Designing a minibinder against ribosome-binding factor A

A phenylalanine on a loop is the lone aromatic residue at this site on ribosome-binding factor A from a Vulcanimicrobiota bacterium. Around it lie strands bearing small polar and branched side chains, and helices that contribute several arginines. The binder is a 92-residue minibinder. Nothing here is measured: every structure and outcome is a computed prediction.

Target sequence: MKAQRLARIDHEIQRILSILITQELKDPRLGFTTVTRAEVTDDLRFCKVHVSVIGDRHAARQTLDALENAKGFLRGELGHRIDLRYTPELLFEEDRSVERAIELARTMREDAMRRAPAPPVEESQDARTNEDG

Starting binder: DRAMELAKELWEAVKKKDAKKFKKTFEELVKEGKVDTGEVRANADEVVRLLESEEDNYPELLIKGKYLLALLLALIEEERERRAKRKGKGNN

This is the structural model for those sequences.
């Protein structure tokens, strides 16, 4: 299967699931949940759905449990909206890249403040490096 | 907790594509949390651009809005920790 066609399917699944999760599921544990990426397999039988969750590991687990409980509904609705012969099975995974990027930026700010050899006026916030994921 | 209520309102504005409510709530949240930085502003500008776009950009909007919310909450927590350390010096 061509990589461009798989990317279009990935984006369409991501778009549909984003709408379903934010607008049609009414589980409060999904309040800050975002689909960051969808990756369908070459044979179109499985789709790995990456989700970002605000909170600690306990909140992330509760959100993933809520998604697993809604899995049948989400797959059914996906099948009605996407033009595929077989609707892929959904596999939810936590995406921690946002959390990692924010923690890296914090660490870099703290290191820059300690390594600054006497800032001109005790200002140490100026030389931050941003690492966008 | 006022910052958390504002964060919830900000997220609702993102989900509803309500740019006016987003801008108002964002200003209240950065004031409440004392986290008005260039990085925060640059990310908020990107979300506003997506909110005001007529293109079908909903997944990108949610991703960028979510990143901004996570950044704001992390910076607010850092600021609260910094203030607690100053009070801890006085409270021992």
């Amino acid at each position: 299967m061509k990589a461009q066609r798989l990317a279009r399917i990935d984006h369409e699944i991501q778009r549909i699931l984003s709408i379903l999760i934010t607008q049609e599921l009414k589980d409060p544990r999904l309040g800050f949940t975002t689909v960051t990426r969808a990756e369908v397999t070459d044979d179109l039988r499985f789709c790995k759905v990456h989700v970002s969750v605000i909170g600690d590991r306990h909140a992330a687990r509760q959100t993933l449990d809520a998604l697993e409980n809604a899995k049948g509904f989400l797959r059914g609705e996906l099948g009605h909206r996407i033009d595929l012969r077989y609707t892929p099975e959904l596999l939810f995974e936590e995406d921690r890249s946002v959390e990692r990027a924010i923690e890296l930026a914090r660490t870099m700010r703290e290191d820059a403040m300690r390594r600054a050899p006497a800032p001109p006026v005790e200002e140490s916030q100026d030389a931050r490096t941003n690492e966008d994921g | 907790d006022r910052a958390m209520e504002l964060a919830k309102e900000l997220w609702e504005a993102v989900k509803k594509k309500d740019a006016k409510k987003f801008k108002k709530t964002f200003e209240e949240l950065v004031k409440e949390g004392k986290v008005d930085t260039g990085e925060v502003r640059a990310n908020a500008d990107e979300v506003v651009r997506l909110l005001e776009s007529e293109e079908d950009n909903y997944p990108e909007l949610l991703i960028k809005g979510k990143y901004l919310l996570a950044l704001l909450l992390a910076l607010i927590e850092e600021e609260r920790e910094r203030r607690a350390k100053r009070k801890g010096k006085g409270n021992n």

The binder's helix 1 meets the target at G31, F32 and T22. Its helix 4 runs from the target helix carrying Q14 to Q23, across the strands at T34 and I54, to R106 and R109. Each round makes one change to the binder and is compared with the reference, the best design so far.

1. Binder I63, in helix 4, rests against target T34 and T36. How does I63→Q affect binding strength? Prediction: it decreases sharply. Glutamine hydrogen-bonds to the T36 backbone and binder W11 reaches T34, but binder L69 leaves target F32. The new bond probably cannot repay the loss of nonpolar packing on the strand.

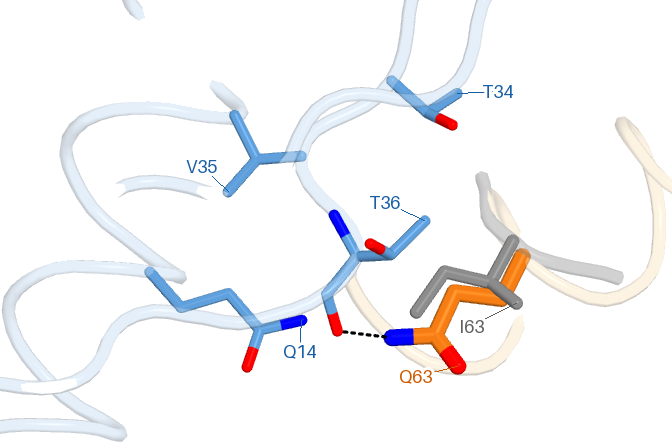
I63→Q beside target T34 and T36, with the old side chain gray, the new one orange and target residues blue. These views use one predicted model apiece and draw its polar contacts as dashes; the text follows the consensus of the predictions, so the two can differ.

2. Binder E39, in helix 3, grazes target R109. Is E39→R good or bad for binding? Prediction: very bad. The binder can no longer be placed reliably on the target. Turning a negative charge positive near an arginine may replace attraction with repulsion.

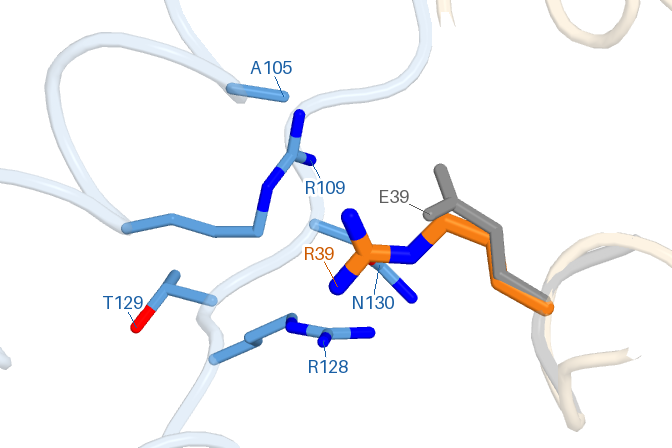
E39→R laid onto the reference pose, near target A105 and R109.

3. Binder Y58, in helix 4, lies against target S18 and I19 and hydrogen-bonds to T22 and Q23. Would the design bind better or worse after Y58→Q? Prediction: much worse. No dependable bound arrangement emerges. Glutamine can form hydrogen bonds, but presumably cannot match a ring that covers the target helix while holding a hydroxyl in place.

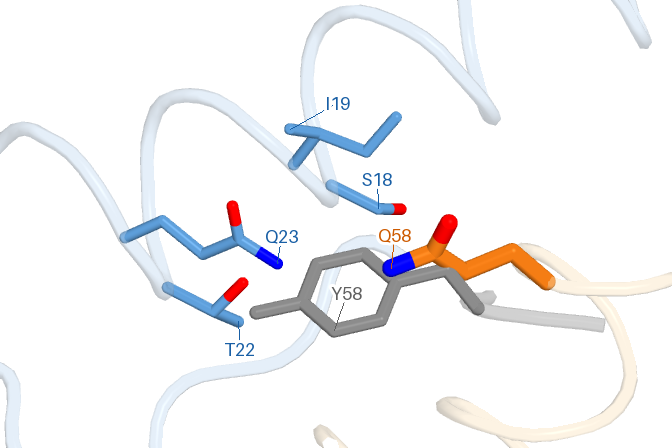
Y58→Q with target S18, I19, T22 and Q23.

4. Binder K8, in helix 1, only brushes target F32. What is the net effect of K8→L? Prediction: a large loss in binding. Leucine settles against F32, but binder K66, L69 and A70 lose contact with target V53, F32 and I54, respectively. The local gain seems to disturb the seating of helix 4.

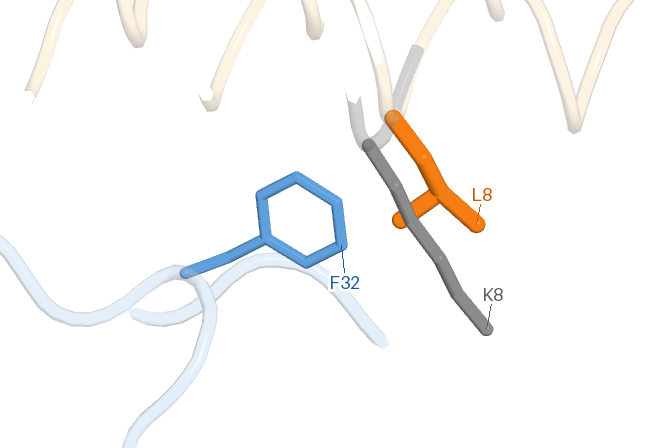
K8→L beside target F32.

5. Binder E39 still sits at the edge of contact with target R109. What impact does E39→Q have on binding strength? Prediction: it falls steeply. Glutamine finds no lasting partner, and binder R82 now lies near the like-charged R109. Since glutamine keeps roughly the same shape, this result and round 2 suggest that the negative charge is what matters.

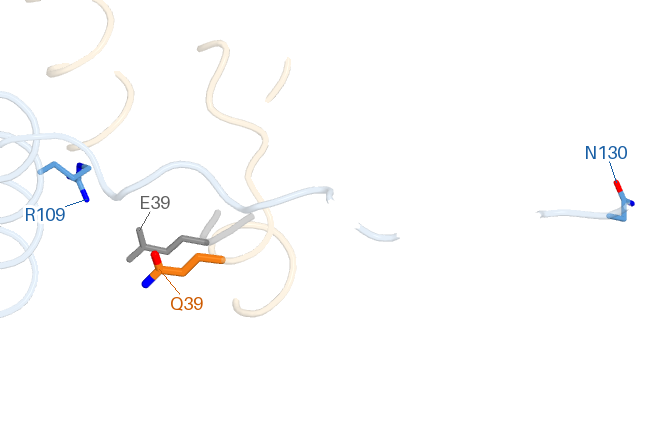
E39→Q with target R109 and N130.

6. Binder K66, in helix 4, lies across target T34, S52, V53 and I54. Is K66→P good or bad for binding? Prediction: very bad. The complex has no trustworthy arrangement. Proline lacks the backbone NH that a helix uses for hydrogen bonding, so it probably distorts helix 4 while removing a central side chain.

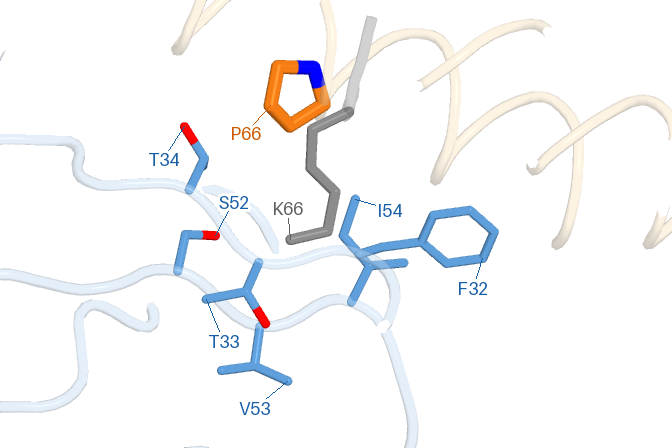
K66→P with target T34, S52, V53 and I54.

7. Binder P59, near the start of helix 4, touches target Q14 and R15. Would binding be better or worse after P59→D? Prediction: far worse. The binder's position becomes uncertain. Despite the nearby arginine, this spot may need nonpolar packing, and binder D56 already pairs with R15 in the reference.

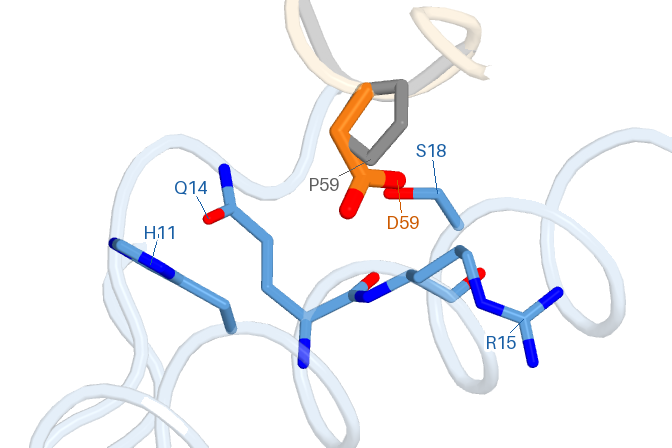
P59→D laid onto the reference pose, near target Q14, R15 and S18.

8. Binder A70, in helix 4, contacts target I54. What is the net effect of A70→I? Prediction: a loss in binding. Isoleucine keeps I54 and adds target V98, E99 and I102. Binder K8 and L71 gain packing, while binder K66 gains a hydrogen bond to target T34 but loses V53. These mostly added contacts do not explain the loss, though crowding is possible.

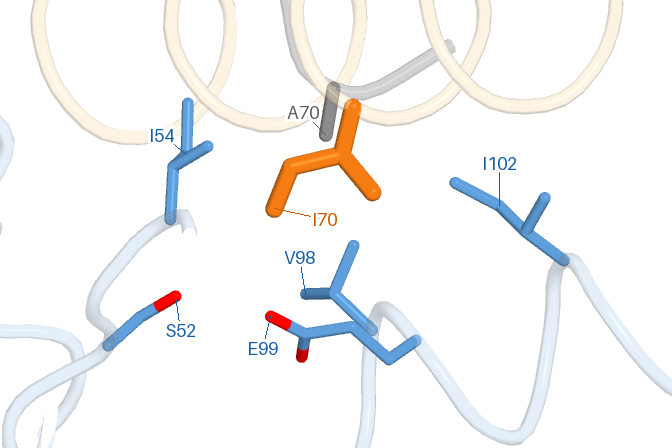
A70→I among target I54, V98, E99 and I102.

9. Binder P59 again starts against target Q14 and R15. How does P59→G affect binding strength? Prediction: it decreases greatly. Glycine only skims target Q14 and S18, and binder Y58 loses its hydrogen bond to target T22. Removing the side chain likely sacrifices packing and loosens this end of the helix.

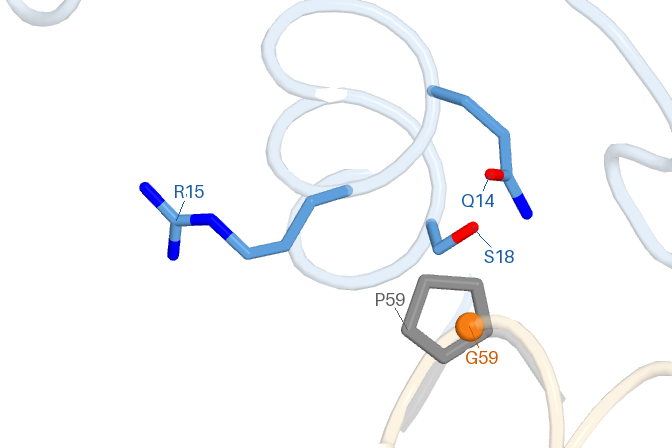
P59→G with target Q14, R15 and S18.

10. Binder L69, in helix 4, leans on target F32. Is L69→M good or bad for binding? Prediction: bad. Methionine touches both F32 and target I54, so contacts alone do not account for the result. Its flexible chain may be costlier to hold still.

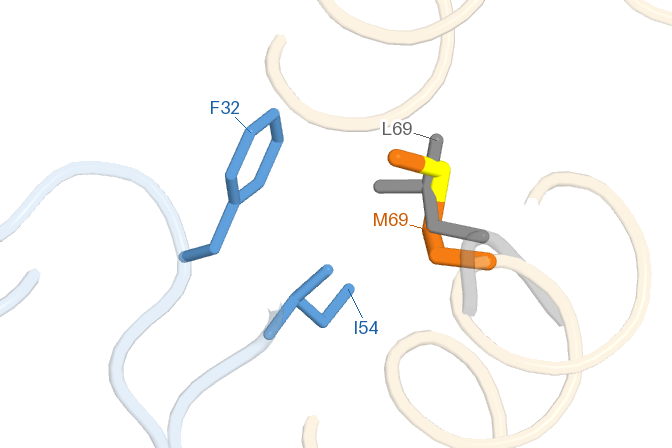
L69→M beside target F32 and I54.

11. With binder L69 still against target F32, would the design bind better or worse after L69→I? Prediction: better. Isoleucine also reaches both F32 and target I54, but its stiffer, branched shape may fit them more snugly than methionine does. This design becomes the reference.

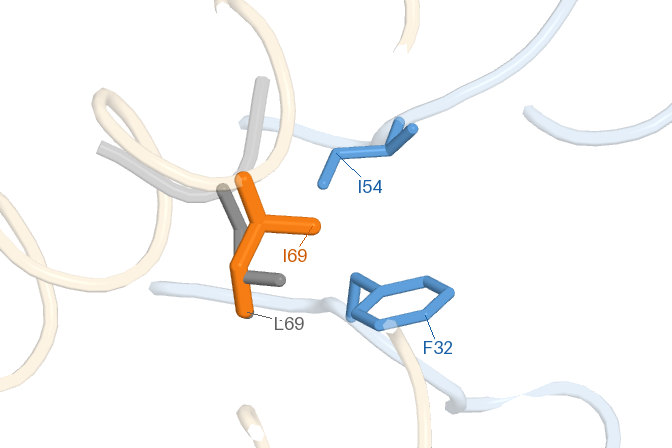
L69→I beside target F32 and I54.

12. Binder D1, at the start of the chain, has no stable contact with the target. What is the net effect of D1→S? Prediction: essentially none. Serine makes no lasting contact either, as suits a position away from the interface, and the change is not kept.

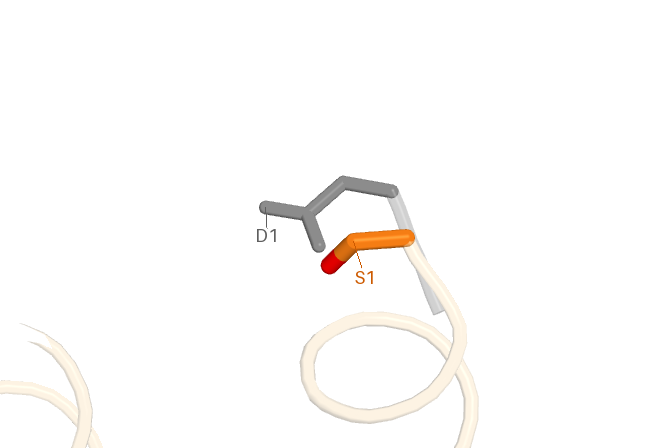
D1→S, with no target residue close enough to draw.

13. Binder L75, in helix 4, lightly touches target R109. What impact does L75→Y have on binding strength? Prediction: it stays about the same. Tyrosine lies against target R106 and R109, and binder L71 reaches target I102. However, binder E78 loses its packing against R106 and nears the like-charged target E110. Gains and losses may cancel, and the reference keeps leucine.

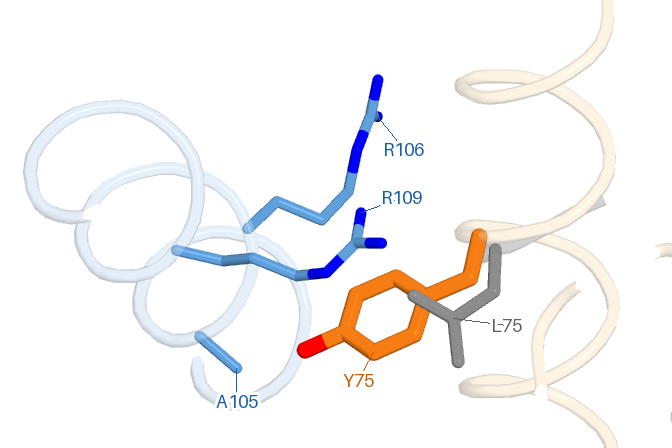
L75→Y with target A105, R106 and R109.

14. Binder E78, in helix 4, rests on target R106 and forms salt bridges with both R106 and R109. Is E78→K good or bad for binding? Prediction: very bad. Both bridges vanish and lysine puts a positive charge near R106, so lost attraction and added repulsion are the likely causes.

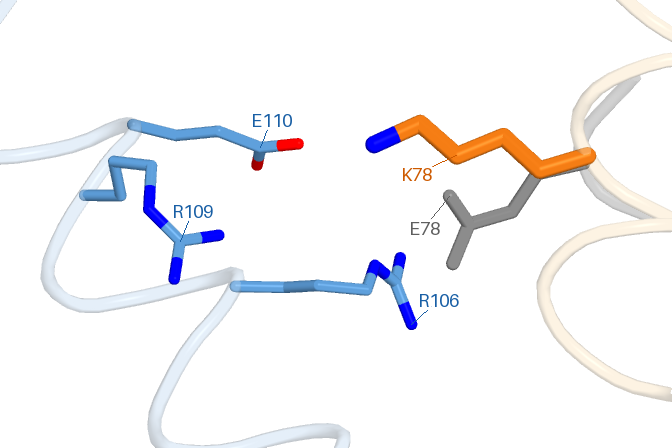
E78→K with target R106, R109 and E110.

15. Binder T37 sits in a loop with no persistent target contact. Would binding be better or worse after T37→E? Prediction: worse. Glutamate has no steady partner either, leaving the result unexplained by contacts. An effect on the binder's own loop is one possibility.

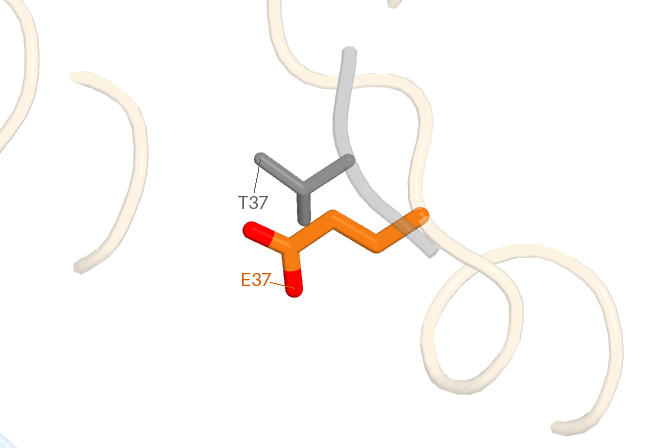
T37→E, with no target residue near enough to show.

16. Binder W11, in helix 1, hydrogen-bonds to the backbone of target G31 and, in this reference, covers F32 and T34. What is the net effect of W11→P? Prediction: a loss in binding. Proline retains only F32. Binder V14 and K15 pick up F32 and binder Y58 presses against target T22, while binder M4 loses F32 and binder A70 loses target I54. This reshuffling apparently cannot replace the large ring and its hydrogen bond, and proline may also strain the helix.

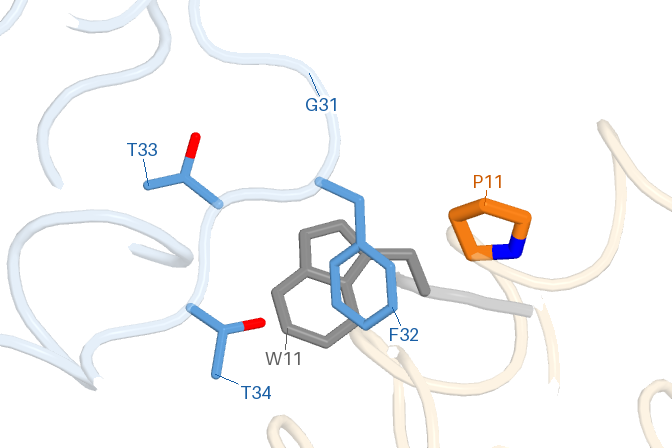
W11→P with target G31, F32 and T34.

17. Binder P59 remains in contact with target Q14 and R15. How does P59→V affect binding strength? Prediction: it increases. Valine has the same partners, so the contacts do not reveal why. Unlike aspartate or glycine, it preserves a compact nonpolar side chain, perhaps with a closer fit than proline. The reference now carries L69→I + P59→V.

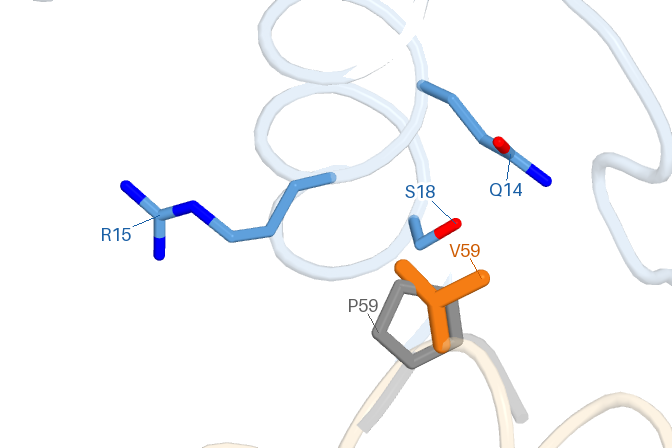
P59→V with target Q14, R15 and S18.

18. Binder I69 nestles against target F32 and I54. Is I69→E good or bad for binding? Prediction: very bad. No reliable placement of the binder is found. A carboxylate here would probably have to shed water beside two hydrophobic residues that offer its charge nothing in return.

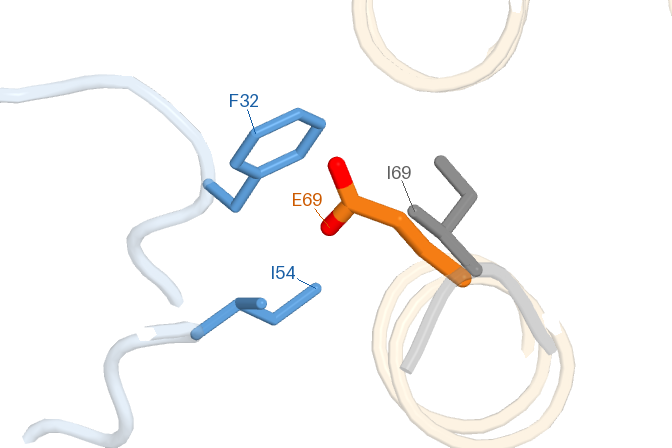
I69→E laid onto the reference pose, beside target F32 and I54.

19. Binder K66 spans target T34, S52, V53 and I54, and in this reference also hydrogen-bonds to S52. Would the design bind better or worse after K66→H? Prediction: better. Histidine keeps these contacts and adds a hydrogen bond to T34, although binder W11 no longer touches T34. A flat ring with polar nitrogens seems well suited to this mix of hydroxyl and nonpolar groups. The change is kept.

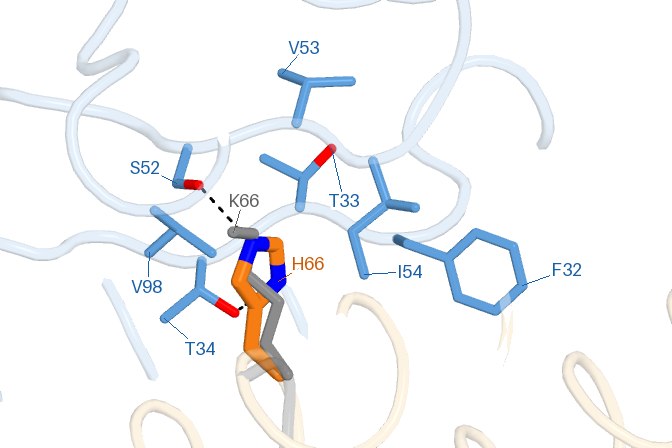
K66→H with target T34, S52, V53 and I54.

The best design overall carries P59→V + K66→H + L69→I and is predicted to bind far better than the starting binder.

Final binder: DRAMELAKELWEAVKKKDAKKFKKTFEELVKEGKVDTGEVRANADEVVRLLESEEDNYVELLIKGHYLIALLLALIEEERERRAKRKGKGNN

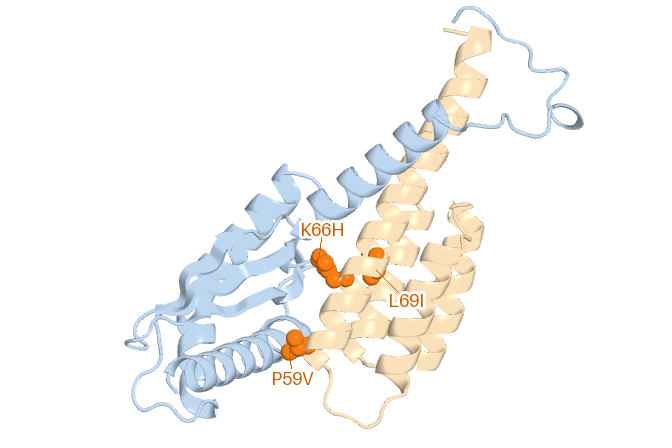
The final complex, with the target pale blue, the binder pale orange and the changed side chains as orange spheres.

Around target F32, the predictions favor a well-fitted nonpolar enclosure: tryptophan at binder position 11, bonded to the target G31 backbone, and isoleucine at 69, touching both F32 and I54. Over the target strands, they favor histidine at binder position 66 for hydrogen bonds to T34 and S52, flanked by nonpolar isoleucine at 63 and small alanine at 70. Along the target helix from Q14 to Q23, they favor tyrosine at binder position 58 and a compact nonpolar residue at 59, valine being the best tried. Facing target R106 and R109, they favor negative charge at binder positions 39 and 78. Binder D56 and E81 also form salt bridges, though neither is tested.

The predictions argue against removing the negative charge at binder positions 39 or 78, putting acids at 59 or 69, glycine at 59, or proline at 11 or 66. They also caution against adding contacts for their own sake: leucine at 8, methionine at 69 and isoleucine at 70 each touch more of the target, yet each lowers predicted binding.